The target is acyl-coenzyme A thioesterase THEM4 from Alphaproteobacteria.

Target sequence: MSLNDPHYPDDAGQSPHTALLGSEFVSFDEATQTATMRFTVKREMCTWRGGVQGGLVAGYLDDVMGYAYVAATGGVMAPLNLEIAMSLIRLIPEGATIIGTGRVVKAGQRVVFLEGELRGEDGTIHARATSTAIPTPKPTPTETGMER

Starting binder sequence: SNLADRLFDIEGVEEPDEAFELVEYFRERFDGIEDVIIEAEPDPDDDDGEPVYKITFLFYSEDDAEAFEEEYEAYLER

In silico complex, binder last:
């Protein structure tokens, strides 16, 4: 049974949204609680003006902030956002490569605080956000995929 | 001591979540780890395929790194 169906994680547990966002994990630094991801901006994210639609920028920020928490918890927890507060600073052009960083600010038993930002490869700041979330268990590939 | 003597790499990990789990496993069992970095790298056997992942452990001392290497060898034999 294939796990490349859009309703199932692919590549051993990737979320279906990863292909849309062009998300690639780059690194996690435990000391700073910081994950880095790279995103290749796809046309589907953009308006007719040639840049990422403002509300869709939250998708990139949510992805990298959430993954920082996943990495920080050893892969067993994911955040369920209650709030994302975002500042849109500069238009992100179609076809750009953007570098997202996400950091766990505080991870309590009932609430998680996250922050993130998106920059161009040249360091240009495009957006930043904070998030308040609840910790939730992350399903394993066996729990969400085909049984054998 | 020399930085290189305080490092240990686990390479060729197939998934990021597997790397996260290995870090948690060793953190629970070994106190000498100062920092951990997990990085995606091109698969040396398949440049067009999915990346592989490397875990770099930084230890407080060379002695901690040597002790960890023994612990990792024992882990591989389990």
């Amino acid at each position: 049974m294939s796990l490349n169906d859009p309703h199932y994680p692919d590549d051993a547990g990737q979320s279906p949204h990863t292909a849309l966002l062009g998300s690639e994990f780059v690194s996690f630094d435990e000391a700073t609680q910081t994950a880095t991801m790279r995103f290749t901006v796809k046309r589907e994210m953009c308006t007719w003006r040639g840049g990422v639609q403002g509300g869709l920028v939250a998708g990139y920020l949510d992805d990298v902030m959430g993954y920082a928490y996943v990495a920080a918890t050893g892969g067993v927890m994911a955040p369920l956002n209650l709030e994302i507060a975002m500042s849109l600073i500069r238009l992100i052009p179609e076809g750009a490569t953007i570098i997202g960083t996400g950091r766990v600010v505080k991870a309590g038993q009932r609430v998680v605080f996250l922050e993130g930002e998106l920059r161009g490869e040249d360091g240009t700041i495009h957006a930043r956000a904070t998030s308040t979330a609840i910790p939730t268990p992350k399903p394993t590939p066996t729990e969400t995929g085909m049984e054998r | 001591s020399n930085l290189a003597d305080r490092l240990f790499d686990i390479e060729g990990v197939e998934e990021p979540d597997e790397a996260f789990e290995l870090v948690e496993y060793f953190r629970e069992r070994f106190d000498g780890i100062e920092d951990v970095i997990i990085e995606a790298e091109p698969d040396p056997d398949d440049d067009d395929g999915e990346p592989v992942y490397k875990i770099t452990f930084l230890f407080y001392s060379e002695d901690d790194a040597e002790a960890f290497e023994e612990e990792y060898e024992a882990y591989l034999e389990r």

All structures and binding outcomes here are computed predictions, and none has been measured in an experiment.

## Variant 1: position 16

Swapping P to Y at position 16 of the starting binder, the first parent, is predicted to be strongly deleterious. The proline, in the binder's second helix, rests against target F25. With tyrosine no reliable complex emerges, perhaps because the large ring does not fit where the compact proline does.

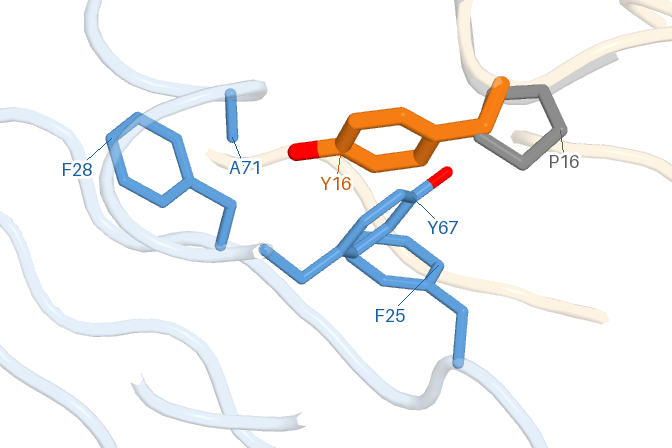
P (gray) to Y (orange) at position 16, overlaid on the parent's pose, with target F25, F28, Y67 and A71 in blue. Throughout, dashed lines are the polar contacts of just the one model drawn; only those that persist from model to model count as bonds in the text.

## Variant 2: position 20

F to R at position 20 is predicted to be highly deleterious. From the second helix, binder F20 lies against target F25, Y67, V70, A71, G74 and G75. The variant has no dependable placement, probably because burying a charge on this largely nonpolar patch is costly.

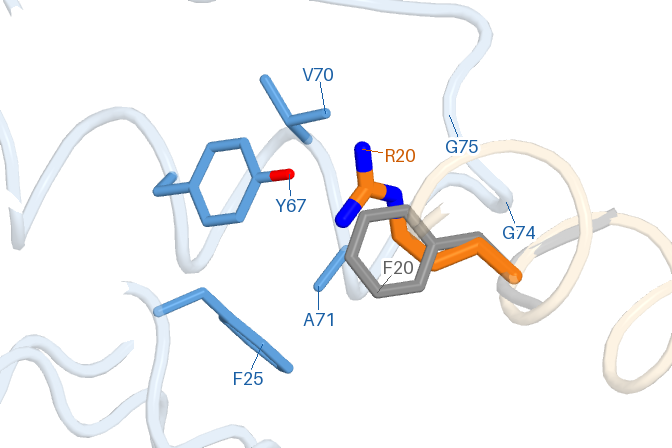
F to R at position 20, on the parent's pose, with target F25, Y67, V70, A71, G74 and G75.

## Variant 3: position 38

For I to F at position 38, the predicted effect is severely deleterious. Binder I38, in the second strand, touches target F25 and makes a backbone hydrogen bond with target F28. Phenylalanine leaves the binding mode uncertain. Although still hydrophobic, its ring may be too bulky to let the strands pair.

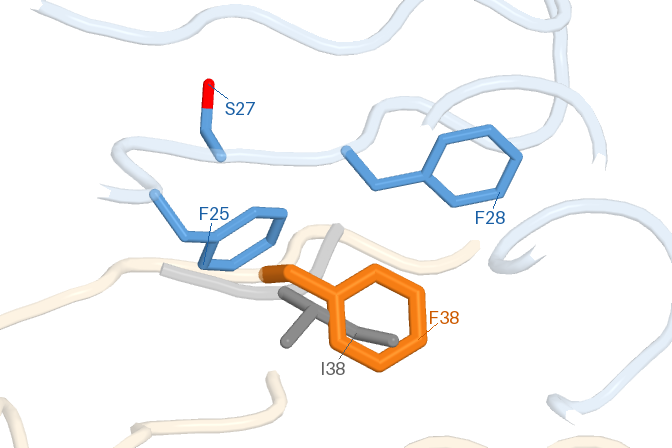
I to F at position 38, overlaid beside target F25, S27 and F28.

## Variant 4: position 20

Changing F to Q at position 20 is predicted to be strongly deleterious. The ring that covers the patch around target Y67 and V70 is gone, and the binder finds no convincing position. Glutamine is uncharged, so losing the hydrophobic ring seems damaging even without arginine's charge.

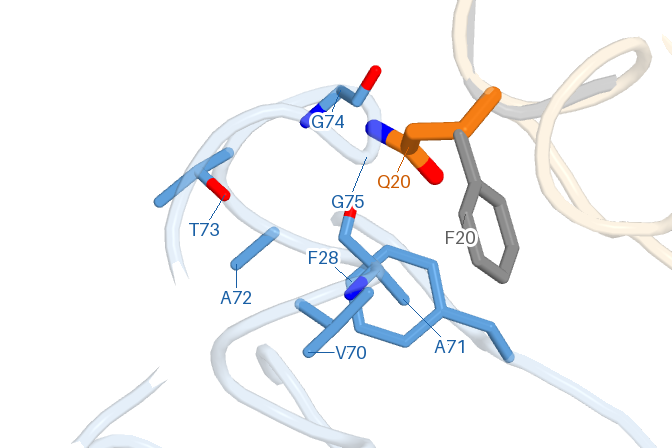
F to Q at position 20, superimposed near target F28, V70, A71 and G74.

## Variant 5: position 38

A large deleterious effect is predicted for I to N at position 38. Asparagine offers a polar amide where isoleucine meets target F25, and no trustworthy complex results. Its backbone could in principle still bond to target F28, which suggests that the pairing needs nonpolar support from the side chain.

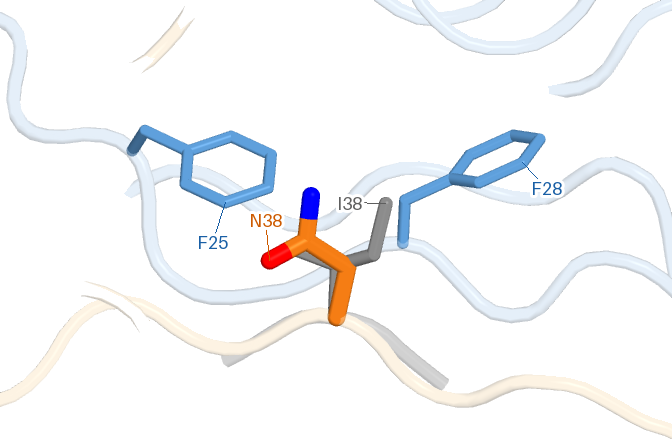
I to N at position 38, on the parent's pose, with target F25 and F28.

## Variant 6: position 38

The swap of I to H at position 38 is predicted to be highly deleterious. No well-defined interface replaces isoleucine's contacts with target F25 and F28. Taken together, phenylalanine, asparagine and histidine suggest that this site needs both aliphatic character and a suitable shape.

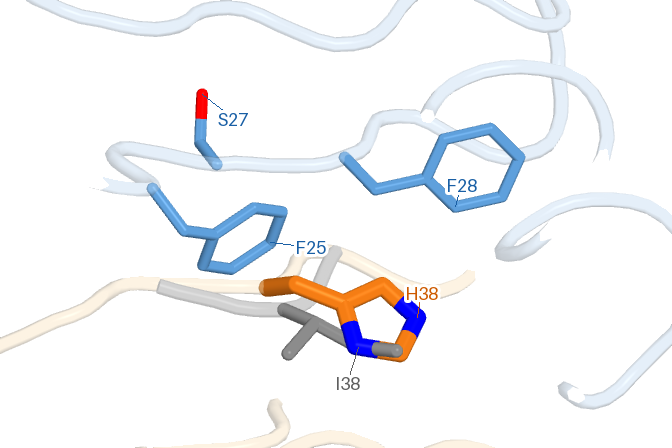
I to H at position 38, overlaid near target F25, S27 and F28.

## Variant 7: position 35

D to Y at position 35 is predicted to be severely deleterious. Binder D35, in the second strand, touches target A31 and hydrogen bonds to its backbone, but lies near the negative charges of target D29 and E30. Tyrosine removes the like charge, yet the binder's placement becomes unreliable. Its bulk may outweigh any relief.

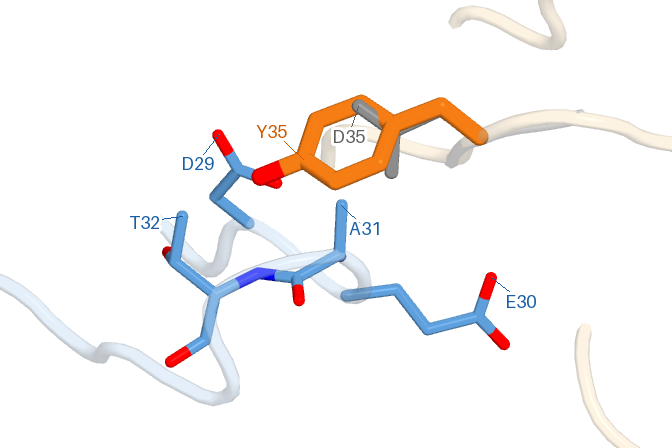
D to Y at position 35, superimposed beside target D29, E30, A31 and T32.

## Variant 8: position 35

With D to M at position 35, the prediction is strongly deleterious. Methionine cannot reproduce aspartate's hydrogen bond to target A31, and no clear binding mode appears. Since a flexible chain fares as poorly as a ring, this polar spot may disfavor large, mostly nonpolar residues.

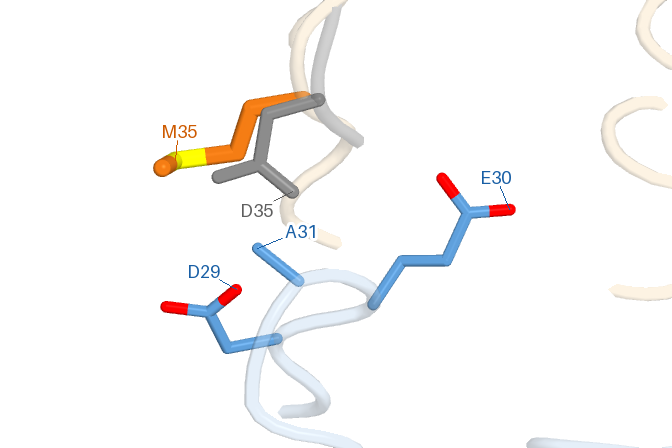
D to M at position 35, on the parent's pose, with target D29, E30 and A31.

## Variant 9: position 39

Swapping E to F at position 39 is predicted to be highly deleterious. Binder E39, in the second strand, only grazes target V26 and S27, yet the variant cannot be placed with confidence. Such slight contacts do not explain the loss.

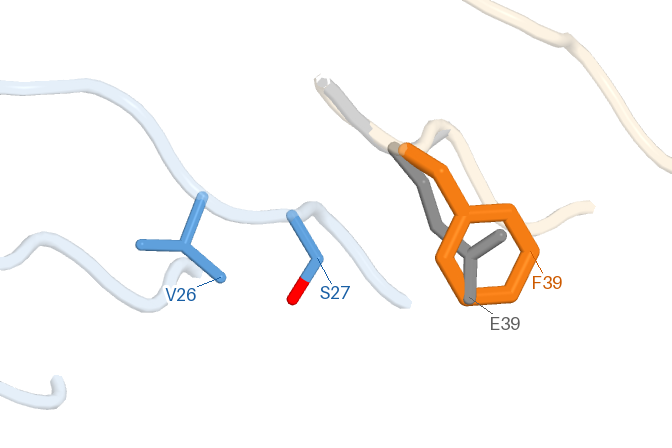
E to F at position 39, overlaid beside target V26 and S27.

## Variant 10: position 15

E to V at position 15 has a large deleterious effect in the prediction. Binder E15 sits in a loop just before the second helix and makes no lasting contact with the target. Valine leaves the complex poorly defined, for reasons the contacts do not reveal.

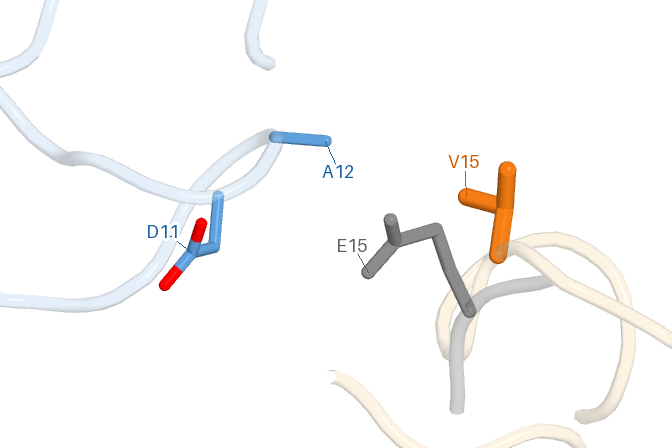
E to V at position 15, superimposed with target D11 and A12 shown.

## Variant 11: position 53

Changing Y to N at position 53 is predicted to be severely deleterious. Binder Y53 reaches from the third strand to target F25, whereas the variant yields no reliable arrangement. Asparagine is polar and a poor strand former, so it may unsettle the binder's own sheet.

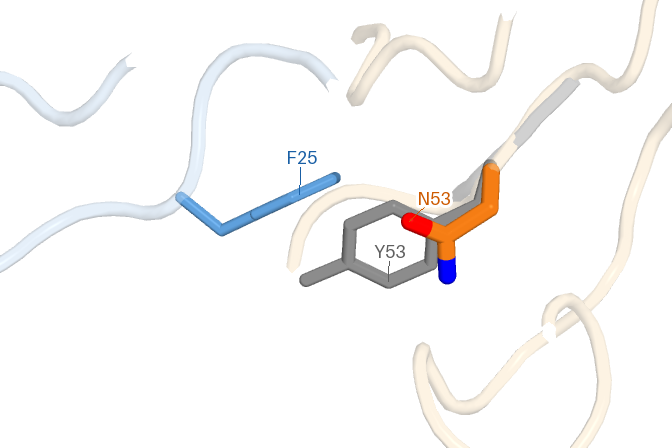
Y to N at position 53, on the parent's pose, with target F25.

## Variant 12: position 39

For E to I at position 39, the predicted outcome is strongly deleterious. Glutamate's faint contact with target V26 and S27 gives way to an uncertain placement. Both hydrophobic replacements fare badly, so polarity or charge may matter here, though the contacts do not show why.

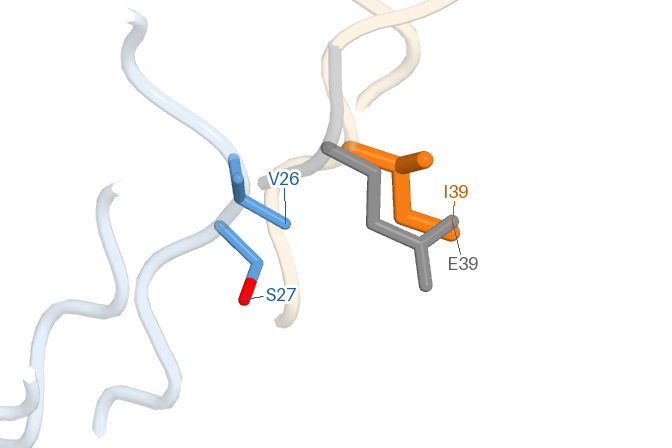
E to I at position 39, overlaid near target V26 and S27.

## Variant 13: position 36

V to H at position 36 is predicted to be highly deleterious. Binder V36, in the second strand, leans on target E30, and their backbones share a hydrogen bond. Histidine gives no dependable complex. Valine's branched side chain favors an extended backbone and plausibly holds the strand in shape for pairing.

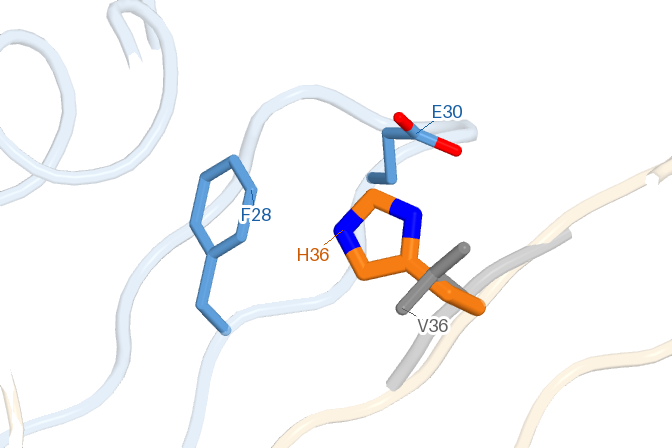
V to H at position 36, superimposed beside target F28 and E30.

## Variant 14: position 24

The swap of E to M at position 24 is predicted to be neutral. Binder E24, in the second helix, only brushes target T73 and G74, while methionine settles against both. Closer contact alone apparently adds little here, and the starting design remains the parent.

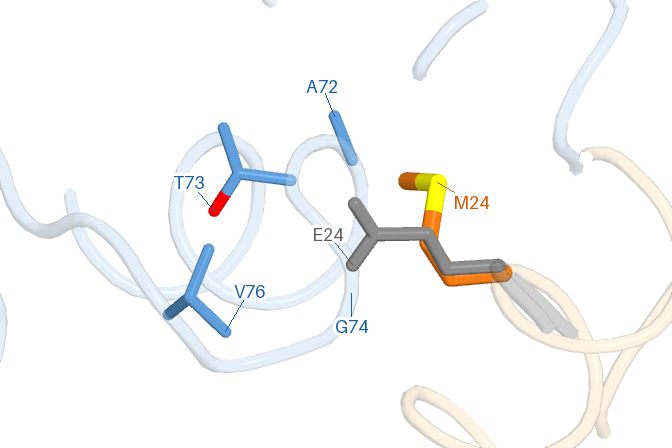
E to M at position 24, with target A72, T73, G74 and V76.

## Variant 15: position 53

Y to V at position 53 is predicted to be beneficial. Valine gives up tyrosine's contact with target F25 and has no consistent target contact of its own, but binder I38 now nestles against target F28. A compact, nonpolar strand former may support the sheet as asparagine cannot, while letting I38 sit closer. This variant becomes the parent.

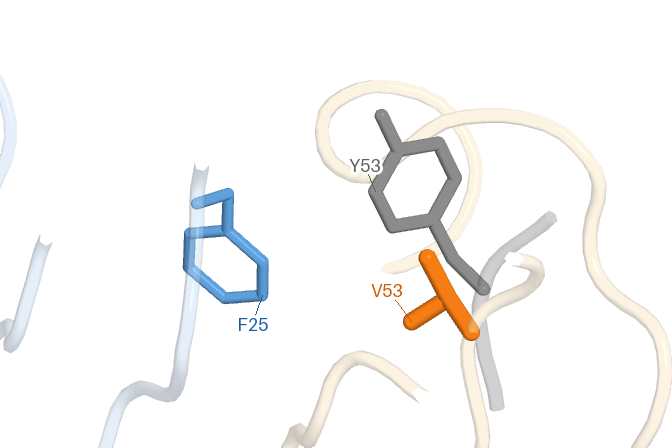
Y to V at position 53, with target F25.

## Variant 16: position 35

Swapping D to S at position 35 is predicted to be beneficial. Serine loses aspartate's hydrogen bond to target A31 and only skims target E30 and A31, but it removes a negative charge from beside target D29 and E30. It probably relieves repulsion without the bulk of tyrosine or methionine. The new parent carries S35 and V53.

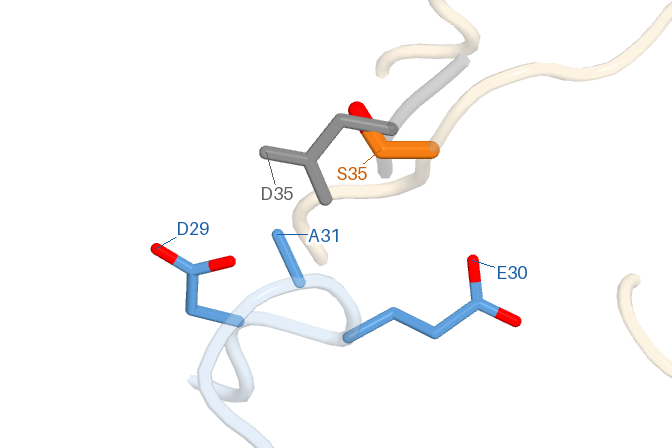
D to S at position 35, with target D29, E30 and A31.

## Variant 17: position 24

A beneficial effect is predicted for E to R at position 24. The parent's glutamate hardly reaches target G74, whereas arginine hydrogen bonds to that residue's backbone and lies against both it and target V76. Binder F20 meanwhile loses its contact with target G75. Since methionine's added contact is neutral, the hydrogen bond or the reach to V76 may account for the gain. R24 joins the parent.

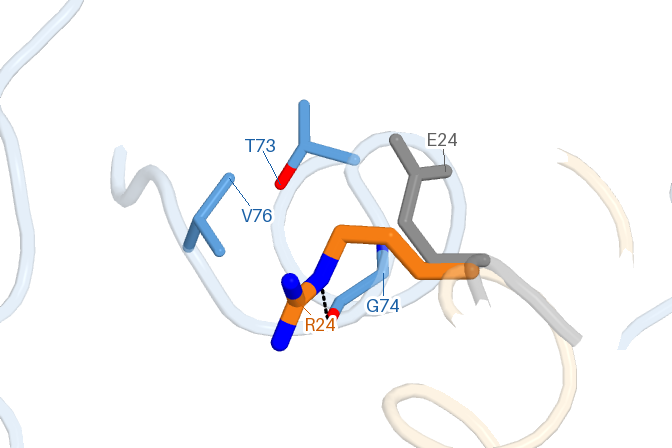
E to R at position 24, with target T73, G74 and V76.

## Variant 18: position 20

F to D at position 20 is predicted to be strongly deleterious. In this parent the ring covers target F25, Y67, V70, A71 and G74, and with aspartate no credible interface forms. Positive, uncharged and negative polar replacements all point to a need for hydrophobic cover, so the parent keeps F20.

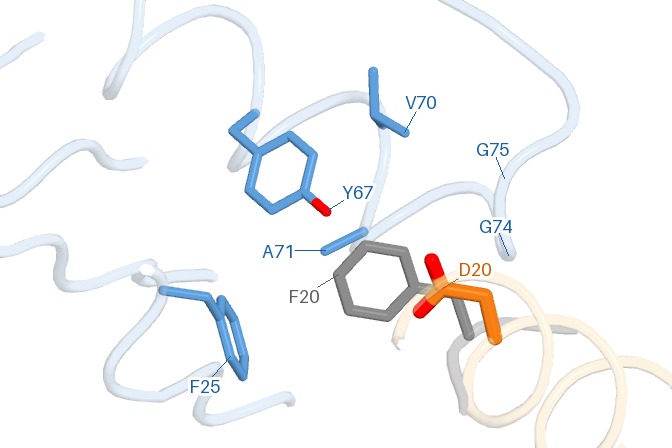
F to D at position 20, on the parent's pose, with target F25, Y67, V70, A71, G74 and G75.

## Variant 19: position 21

Changing E to G at position 21 is predicted to be neutral. Either residue, in the second helix, makes only glancing contact with target G74, so the side chain seems to contribute little. Glycine's usual cost to a helix is not evident here, and the parent is unchanged.

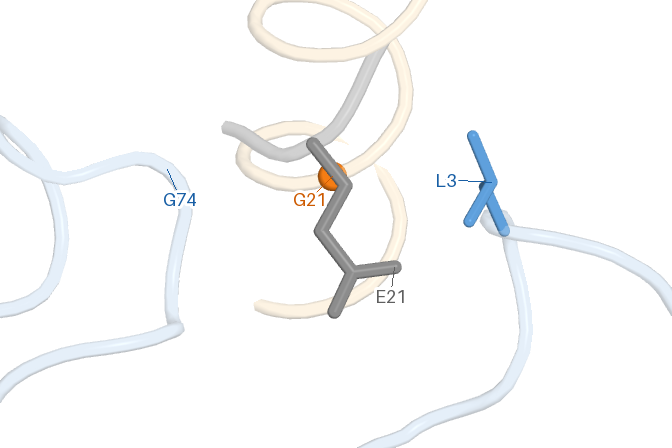
E to G at position 21, with target L3 and G74.

## The final design

The best design combines Y to V at position 53, D to S at position 35 and E to R at position 24. Together the swaps are predicted to be strongly beneficial relative to the start, and the interface is modelled with confidence.

Final binder sequence: SNLADRLFDIEGVEEPDEAFELVRYFRERFDGIESVIIEAEPDPDDDDGEPVVKITFLFYSEDDAEAFEEEYEAYLER

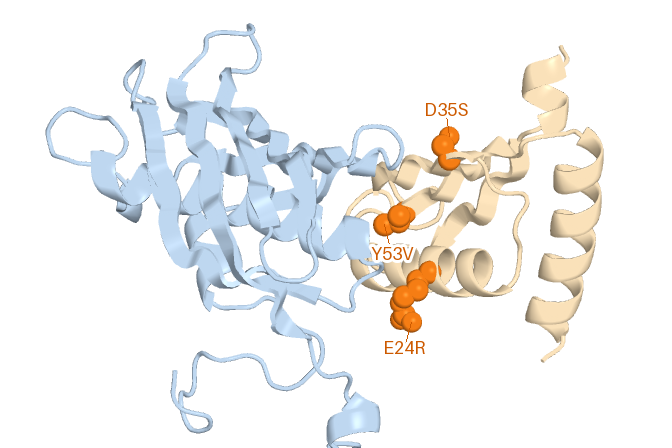
The final complex, with the target in pale blue, the binder in pale orange and side chains that differ from the start as orange spheres.

## What the target wants

The predictions favor a binder that pairs a strand with the target and lays a helix over the neighboring nonpolar patch. Binder V36, I38 and A40 form backbone hydrogen bonds with target E30, F28 and V26, respectively, and branched aliphatic residues are favored at 36 and 38. On the binder's helix, compact P16 and aromatic F20 cover target F25 and Y67, with F20 extending to V70, A71 and G74.

Polar contacts complete the modelled interface. A long hydrogen bond donor at binder position 24 reaches the backbone of target G74. Binder D17 and R27 form salt bridges with target K138 and E30, respectively, and D17 also hydrogen bonds to target Y67, though no variant tests these two positions. A small, uncharged polar residue is favored at binder position 35, and a compact nonpolar one at 53.

The predictions argue against polar or charged residues at binder position 20, against the rings tried at 16, 36 and 38, and against bulk at 35 or asparagine at 38 and 53. They also disfavor the hydrophobic replacements tried for binder E15 and E39, so a residue with little target contact is not necessarily free to change.